How can a binder satisfy exposed hydrophobic side chains when charges of both signs lie close beside them? That is the problem facing a nanobody at this site on an HPr family phosphocarrier protein from Lachnospiraceae.

Target: MHSYKVHFNNAEQVFDFVTKIRKFDFDMDLKAGCRIVDAKSIVSAAAISDASELTLQIHADDCSEVLDCISPYLAA

Starting nanobody: QVQLVESGGGLVQAGGSLRLSCAASGSSISGYEMGWYRQAPGKERELVAAIDTSGTSTYYADSVKGRFTISRDNAKNTVYLQMNSLKPEDTAVYYCAAATRYTSAVYWGQGTQVTVSS

Structure prediction before any mutation:
């Protein structure tokens, strides 16, 4: 499992993020504090997206393709 | 494959109500997350409301919370948006969308116009 901080300015960015990651077969989750939701669920991702710290959890050995795909949303 | 057809749009006075329907065909919606989106002239399409596959979790944009209610009837293969206390700023084309976590595909309806007059 690999974890990366992410950030979204609005709901359109959340929608773009979710639709882009759906092409990958492995599971991914979004975490905000003690809340963990399916990153591929538009309902869940939108509901959690306003959190001050948001982490993408990637359940795969090789994340390089995912990171390229979501690079606009990666936070420092 | 799922085909979506919206209905129930129209012209309404501010403070009024409309109920939008999204009838699906080709496949059952029971495996799909469903959403209502809207696009006003000169603006980006925005997610207004969404509902998970079972109907137990919902999302609403802040601009519509407390006024709009999304619901689904999987037996009728239909999704609804109840819009109350309508404002001129709710004027837009409203689109129904269906998506599943297993593909990047999103299925869209053709849209229905909602116009709220002051």
């Amino acid at each position: 499992m690999h974890s990366y901080k992410v950030h979204f300015n609005n709901a359109e960015q959340v929608f773009d993020f979710v639709t882009k990651i759906r092409k990958f077969d492995f599971d991914m989750d979004l975490k905000a504090g003690c809340r963990i939701v399916d990153a591929k669920s538009i309902v869940s991702a939108a509901a959690i997206s306003d959190a001050s710290e948001l982490t993408l959890q990637i359940h795969a050995d090789d994340c390089s393709e995912v990171l390229d795909c979501i690079s606009p949303y990666l936070a420092a | 494959q799922v085909q979506l057809v919206e209905s129930g749009g129209g012209l309404v006075q501010a403070g009024g109500s409309l109920r939008l329907s999204c009838a699906a065909s080709g496949s059952s919606i029971s495996g799909y997350e469903m959403g209502w989106y809207r696009q006003a002239p000169g603006k980006e399409r925005e997610l207004v409301a969404a509902i998970d596959t079972s109907g137990t979790s919902t999302y609403y944009a802040d601009s519509v919370k407390g006024r709009f209610t999304i619901s689904r009837d999987n037996a009728k293969n239909t999704v609804y948006l109840q819009m109350n206390s309508l404002k001129p700023e709710d004027t837009a084309v409203y689109y129904c969308a269906a998506a599943t976590r297993y593909t990047s595909a999103v299925y869209w309806g053709q849209g229905t116009q909602v116009t709220v007059s002051s």

Numbering is sequential along each chain, with no antibody scheme. The target offers hydrophobic Phe15, Ile42 and Val43, basic Arg22 and Lys40, and acidic Asp27, Asp29 and Asp38. All structures here are predicted, and the outcomes are computed from their interfaces rather than measured. Every substitution is in the binder, and each design is compared with the reference, the best so far.

Problem: What do S57Q, T58H and Y59F do in CDR2?

Solution: The design ranks worse, so the starting nanobody remains the reference. Its Tyr59 rests against target Ala46, while Ser57 and Thr58 graze target Val43. The variant cannot be placed reliably, leaving the roles of the lost hydroxyl and the larger neighbours unresolved.

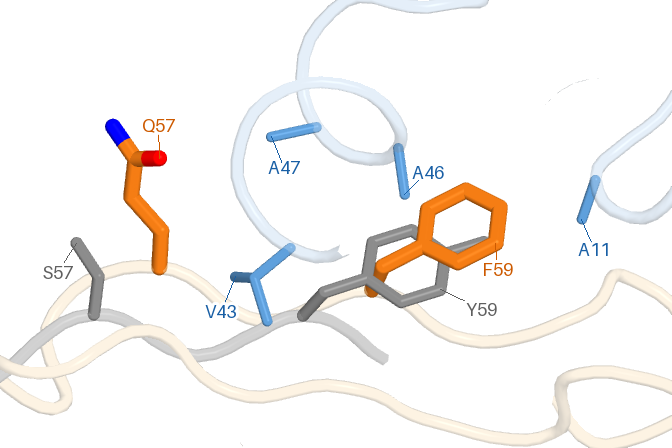
Y59F and S57Q near target Val43 and Ala46, with old side chains gray, new ones orange and target residues blue. The close-ups each come from a single predicted structure, whose polar contacts are dashed; the text goes by what most predictions agree on, which may be fewer bonds.

Problem: How does S57L in CDR2 fare with T103S and S104N in CDR3?

Solution: Predicted affinity falls. The original residues only brush the target, Ser57 at Val43, Thr103 at Arg22, and Ser104 at Thr19 and Arg22. Such faint contacts, and an uncertain new pose, do not explain the loss.

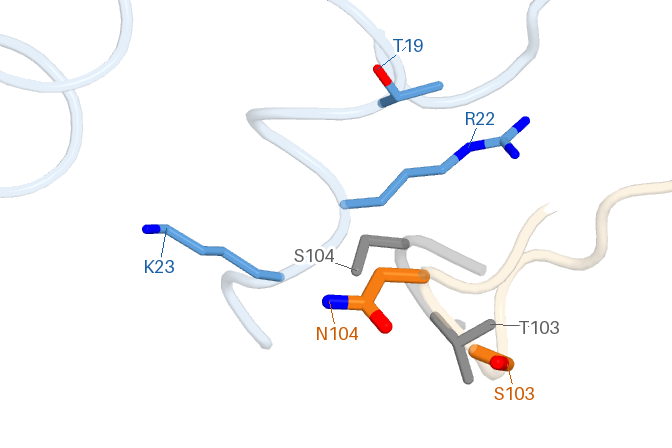
S104N and T103S overlaid beside target Thr19, Arg22 and Lys23.

Problem: What follows from T100A, Y102W and T103W in CDR3?

Solution: The predicted effect is negative. Thr100 hydrogen-bonds to target Arg22 through its backbone, as alanine could, while Tyr102 and Thr103 skim that arginine. Two indole rings may crowd the loop, but no dependable pose confirms this.

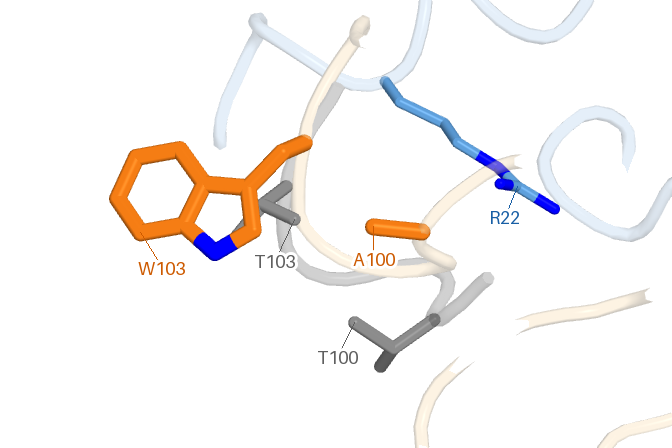
T100A and T103W beside target Arg22.

Problem: What about T58S and Y59H in CDR2?

Solution: This pair ranks worse. Thr58 hardly reaches target Val43, whereas Tyr59 lies against target Ala46. A smaller, more polar histidine may suit that methyl group less well, although the new contacts are uncertain.

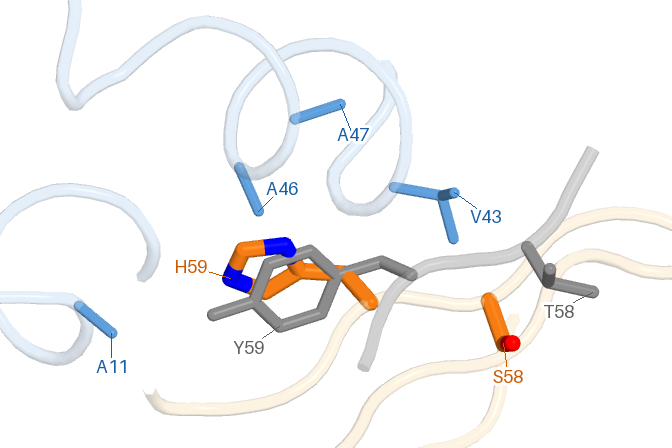
Y59H and T58S near target Val43 and Ala46.

Problem: How does CDR3 take R101N and T103D?

Solution: Predicted affinity decreases, and no clear pose emerges. Arg101 forms salt bridges with target Asp27 and Asp38, which neutral asparagine cannot replace. Aspartate at 103, where threonine grazes target Arg22, does not rescue the design.

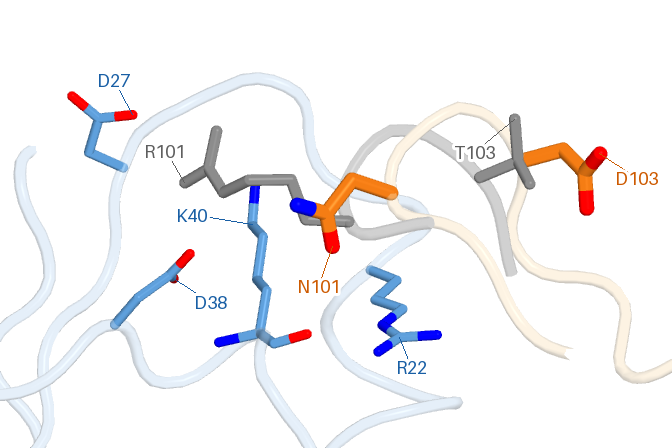
R101N and T103D with target Arg22, Asp27 and Asp38.

Problem: What if A50R in CDR2 joins T100D and R101K in CDR3?

Solution: The design ranks worse, with its placement unresolved. Lysine keeps the charge of Arg101 but may bridge the target aspartates less well. Other possible costs are a bulky cation where Ala50 approaches target Val43, and an acid at 100, whose backbone bonds to target Arg22 in the reference.

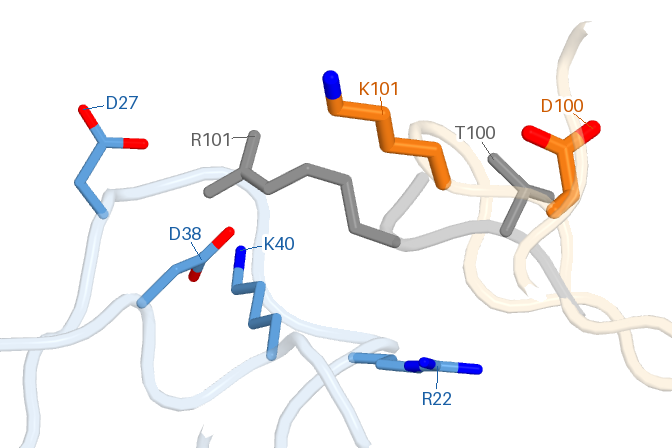
R101K and T100D overlaid near target Arg22, Asp27 and Asp38.

Problem: Where do T58S in CDR2 and Y102R and S104T in CDR3 lead?

Solution: Predicted affinity falls. The replaced residues make only glancing contact with target Val43, Arg22 or Thr19. Arg102 might repel target Arg22, but without a trustworthy pose the cause stays open.

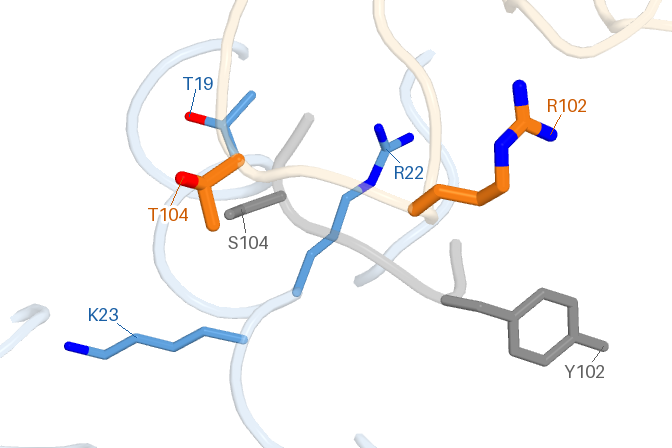
S104T and Y102R near target Thr19, Arg22 and Lys23.

Problem: What happens with E33I in CDR1 and Y102M in CDR3?

Solution: The predicted effect is negative, and the pose is uncertain. Tyr102 is marginal, but Glu33 forms a salt bridge with target Arg22 and hydrogen-bonds to target Ser41 and the backbone of Ile42 and Val43. Isoleucine's side chain can do none of this, a likely reason for the loss.

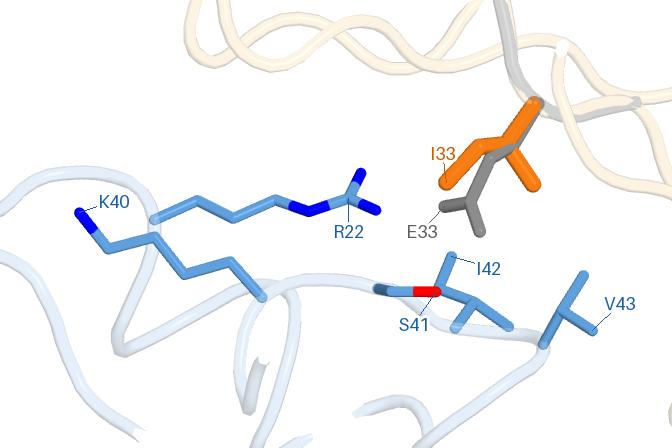
E33I overlaid near target Arg22, Ser41, Ile42 and Val43.

Problem: And E33P in CDR1, with S104G and V106Y in CDR3?

Solution: Predicted affinity decreases. Proline also lacks the carboxylate behind Glu33's polar network. Glycine may loosen CDR3, and tyrosine adds bulk where Val106 meets target Phe15, but no reliable model separates these effects.

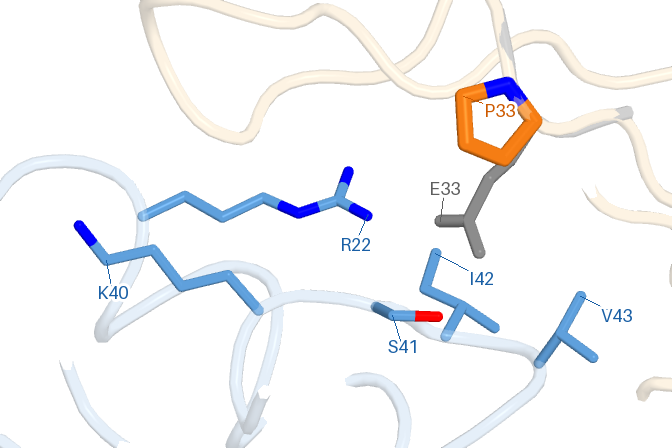
E33P overlaid beside target Arg22, Ser41, Ile42 and Val43.

Problem: What comes of R101D and A105D in CDR3?

Solution: The design ranks worse, and the starting nanobody is still the reference. Ala105 has no lasting target contact, while Asp101 reverses the charge that pairs with target Asp27 and Asp38. Repulsion is plausible, though the new arrangement is unknown.

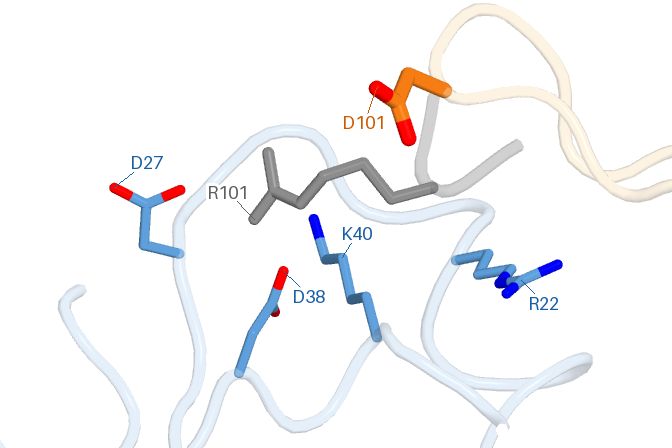
R101D overlaid near target Asp27, Asp38 and Lys40.

Problem: How do A99Y, Y102G and S104R fare in CDR3?

Solution: Predicted affinity rises sharply, and this design becomes the reference. Ala99 scarcely reaches target Arg22 and Ile42, but Tyr99 lies against target Arg22, Asp38, Lys40 and Ser41 and hydrogen-bonds to Asp38. A ring with a polar tip appears well suited to this charged surface. Arg104 meets target Asp25, and Gly102 makes no steady contact.

The binder also shifts. Its framework Leu47 gains target Phe15 and Ile42, and Ala50 gains Ile42, while Tyr37 leaves Phe15. Thr100 loses its bond to target Arg22, and the charge of Arg101 no longer sits close to that of target Lys40. The credit belongs to the substitutions jointly.

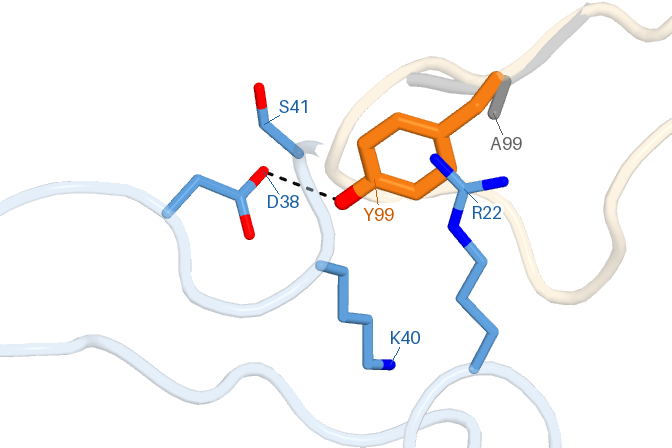
A99Y with target Arg22, Asp38, Lys40 and Ser41, the old binder overlaid.

Problem: What do A50I and Y59V do in CDR2?

Solution: Predicted affinity increases, and both carry forward. Ile50 keeps alanine's contact with target Ile42. Tyr59 touches target Phe15 and Ala46, whereas Val59 touches Phe15, Ile42 and Val43, so a compact branched side chain may fit this hydrophobic patch better. Binder Arg104 loses its contact with target Asp25.

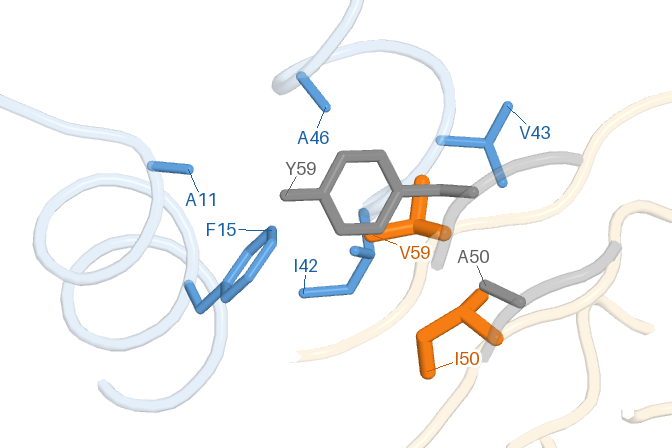
Y59V and A50I near target Phe15, Ile42 and Val43.

Problem: What about E33H, D52A and Y99Q, one in each CDR?

Solution: The design ranks far worse and cannot be positioned reliably. It gives up the Glu33 carboxylate that pairs with target Arg22, trims Asp52 where it meets target Val43, and removes the Tyr99 ring. Any of these could contribute, and the reference stands.

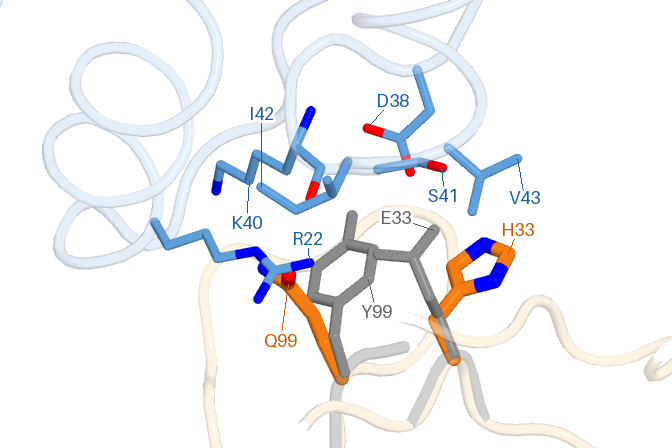
E33H and Y99Q overlaid near target Arg22, Asp38 and Ser41.

Problem: What results from I50A in CDR2 with V106L in CDR3?

Solution: The predicted effect is positive, giving a new reference. Ala50 still touches target Ile42, and Leu106, like the valine it replaces, lies against target Arg22. Val59 loses target Ile42 and Val43, but Glu33 gains packing against Val43. In the framework, Asp62 gains a backbone hydrogen bond with target Glu12, while Glu44 nears the like-charged target Asp16. These mixed changes offer no single explanation.

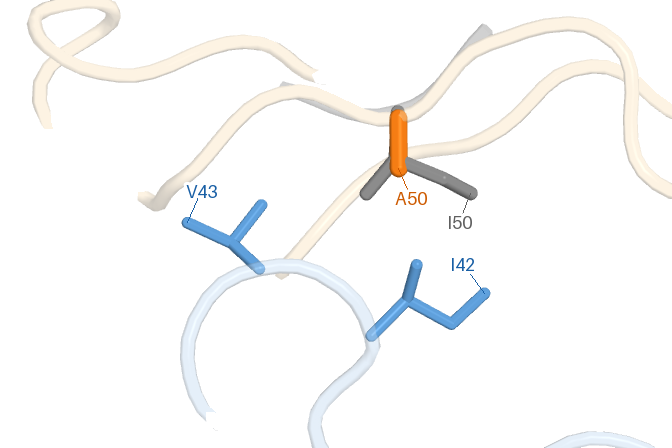
I50A beside target Ile42 and Val43.

Problem: How do E33D, A50Y and Y99W fare across the CDRs?

Solution: Predicted affinity falls steeply, with no credible pose, and none is kept. Aspartate may be too short to reach both target Arg22 and the Ile42 and Val43 backbone. Tyr50 may crowd target Ile42, and tryptophan is larger than Tyr99 and lacks its hydroxyl. Similar chemistry need not mean similar fit.

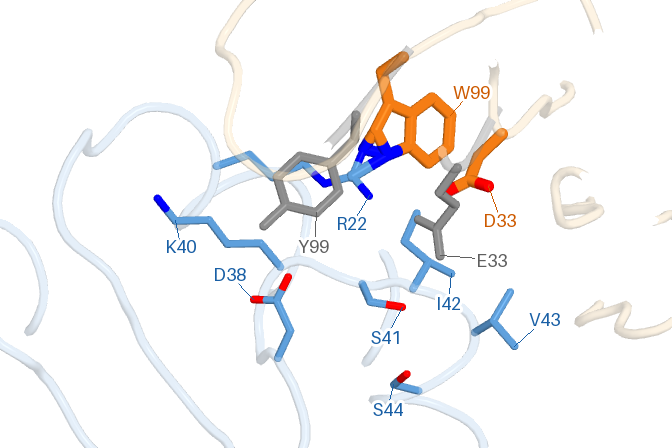
E33D and Y99W near target Arg22, Asp38 and Ser41.

Problem: What happens with V59Y in CDR2 and Y99G and G102Y in CDR3?

Solution: The predicted effect is strongly negative, so the reference holds. Gly99 merely grazes target Arg22, without tyrosine's broad packing or bond to target Asp38, and Tyr102 finds no steady partner. Position 59 trades target Phe15 for Ala46. As the binder shifts, its Leu47 leaves Phe15, and its Tyr37 exchanges a hydrogen bond to Arg22 for contact with Phe15.

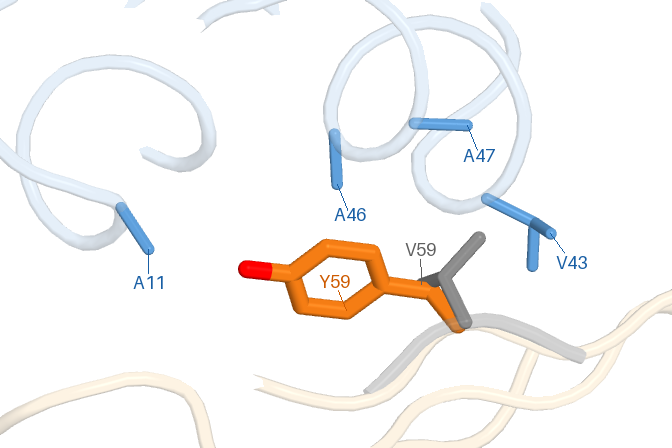
V59Y near target Val43 and Ala46, the old binder overlaid.

Problem: Where do Y99S, G102Y and L106V in CDR3 lead?

Solution: The design ranks far worse and is not kept. Ser99 only brushes target Arg22, Val106 loses leucine's contact with it, and Tyr102 engages nothing steadily. The pose moves, parting binder Asp52 from target Val43 and binder Asp62 from target Glu12. A hydroxyl at 99 seems insufficient without the ring's reach, although that substitution is not isolated.

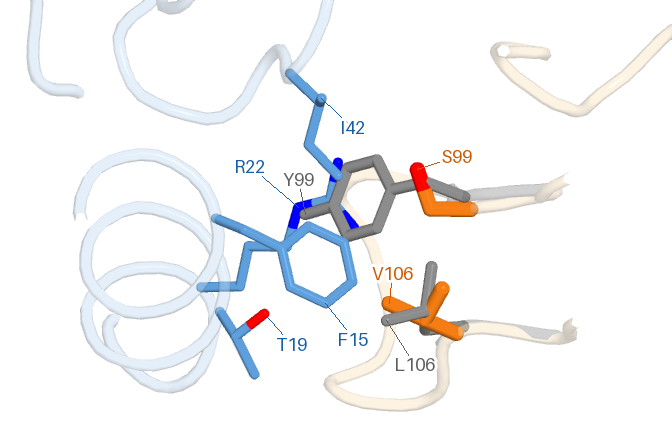
Y99S and L106V near target Phe15, Arg22 and Ile42, the old binder overlaid.

The best design carries Y59V, A99Y, Y102G, S104R and V106L. It ranks far better than the start, and its interface is predicted with confidence.

Final nanobody: QVQLVESGGGLVQAGGSLRLSCAASGSSISGYEMGWYRQAPGKERELVAAIDTSGTSTVYADSVKGRFTISRDNAKNTVYLQMNSLKPEDTAVYYCAAYTRGTRALYWGQGTQVTVSS

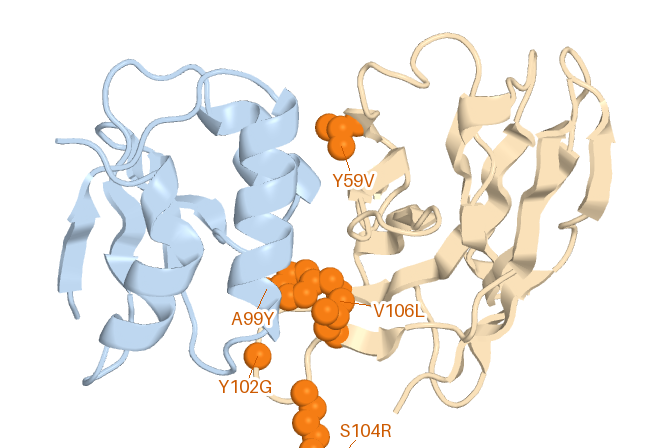
The whole final complex, with the target pale blue, the binder pale orange and side chains that differ from the start as orange spheres.

What, then, does this target want? The predictions favor a polar core of glutamate at binder position 33, for target Arg22, Ser41 and the neighbouring backbone; tyrosine at 99, lying against Arg22 and Lys40 and bonding to Asp38; and arginine at 101, facing Asp27, Asp29 and Asp38. Around this core they favor modest aliphatic side chains, with binder Leu47, Ala50 and Val59 covering target Phe15 and Ile42, and binder Leu106 against target Arg22. Framework Tyr37 adds hydrogen bonds to target Thr19 and Arg22.

The predictions argue against replacing binder Glu33, Tyr99 or Arg101, placing arginine or tyrosine at 50, or restoring bulk at 102. Because every design changes several residues together, these preferences remain inferences from the combinations and their modelled contacts.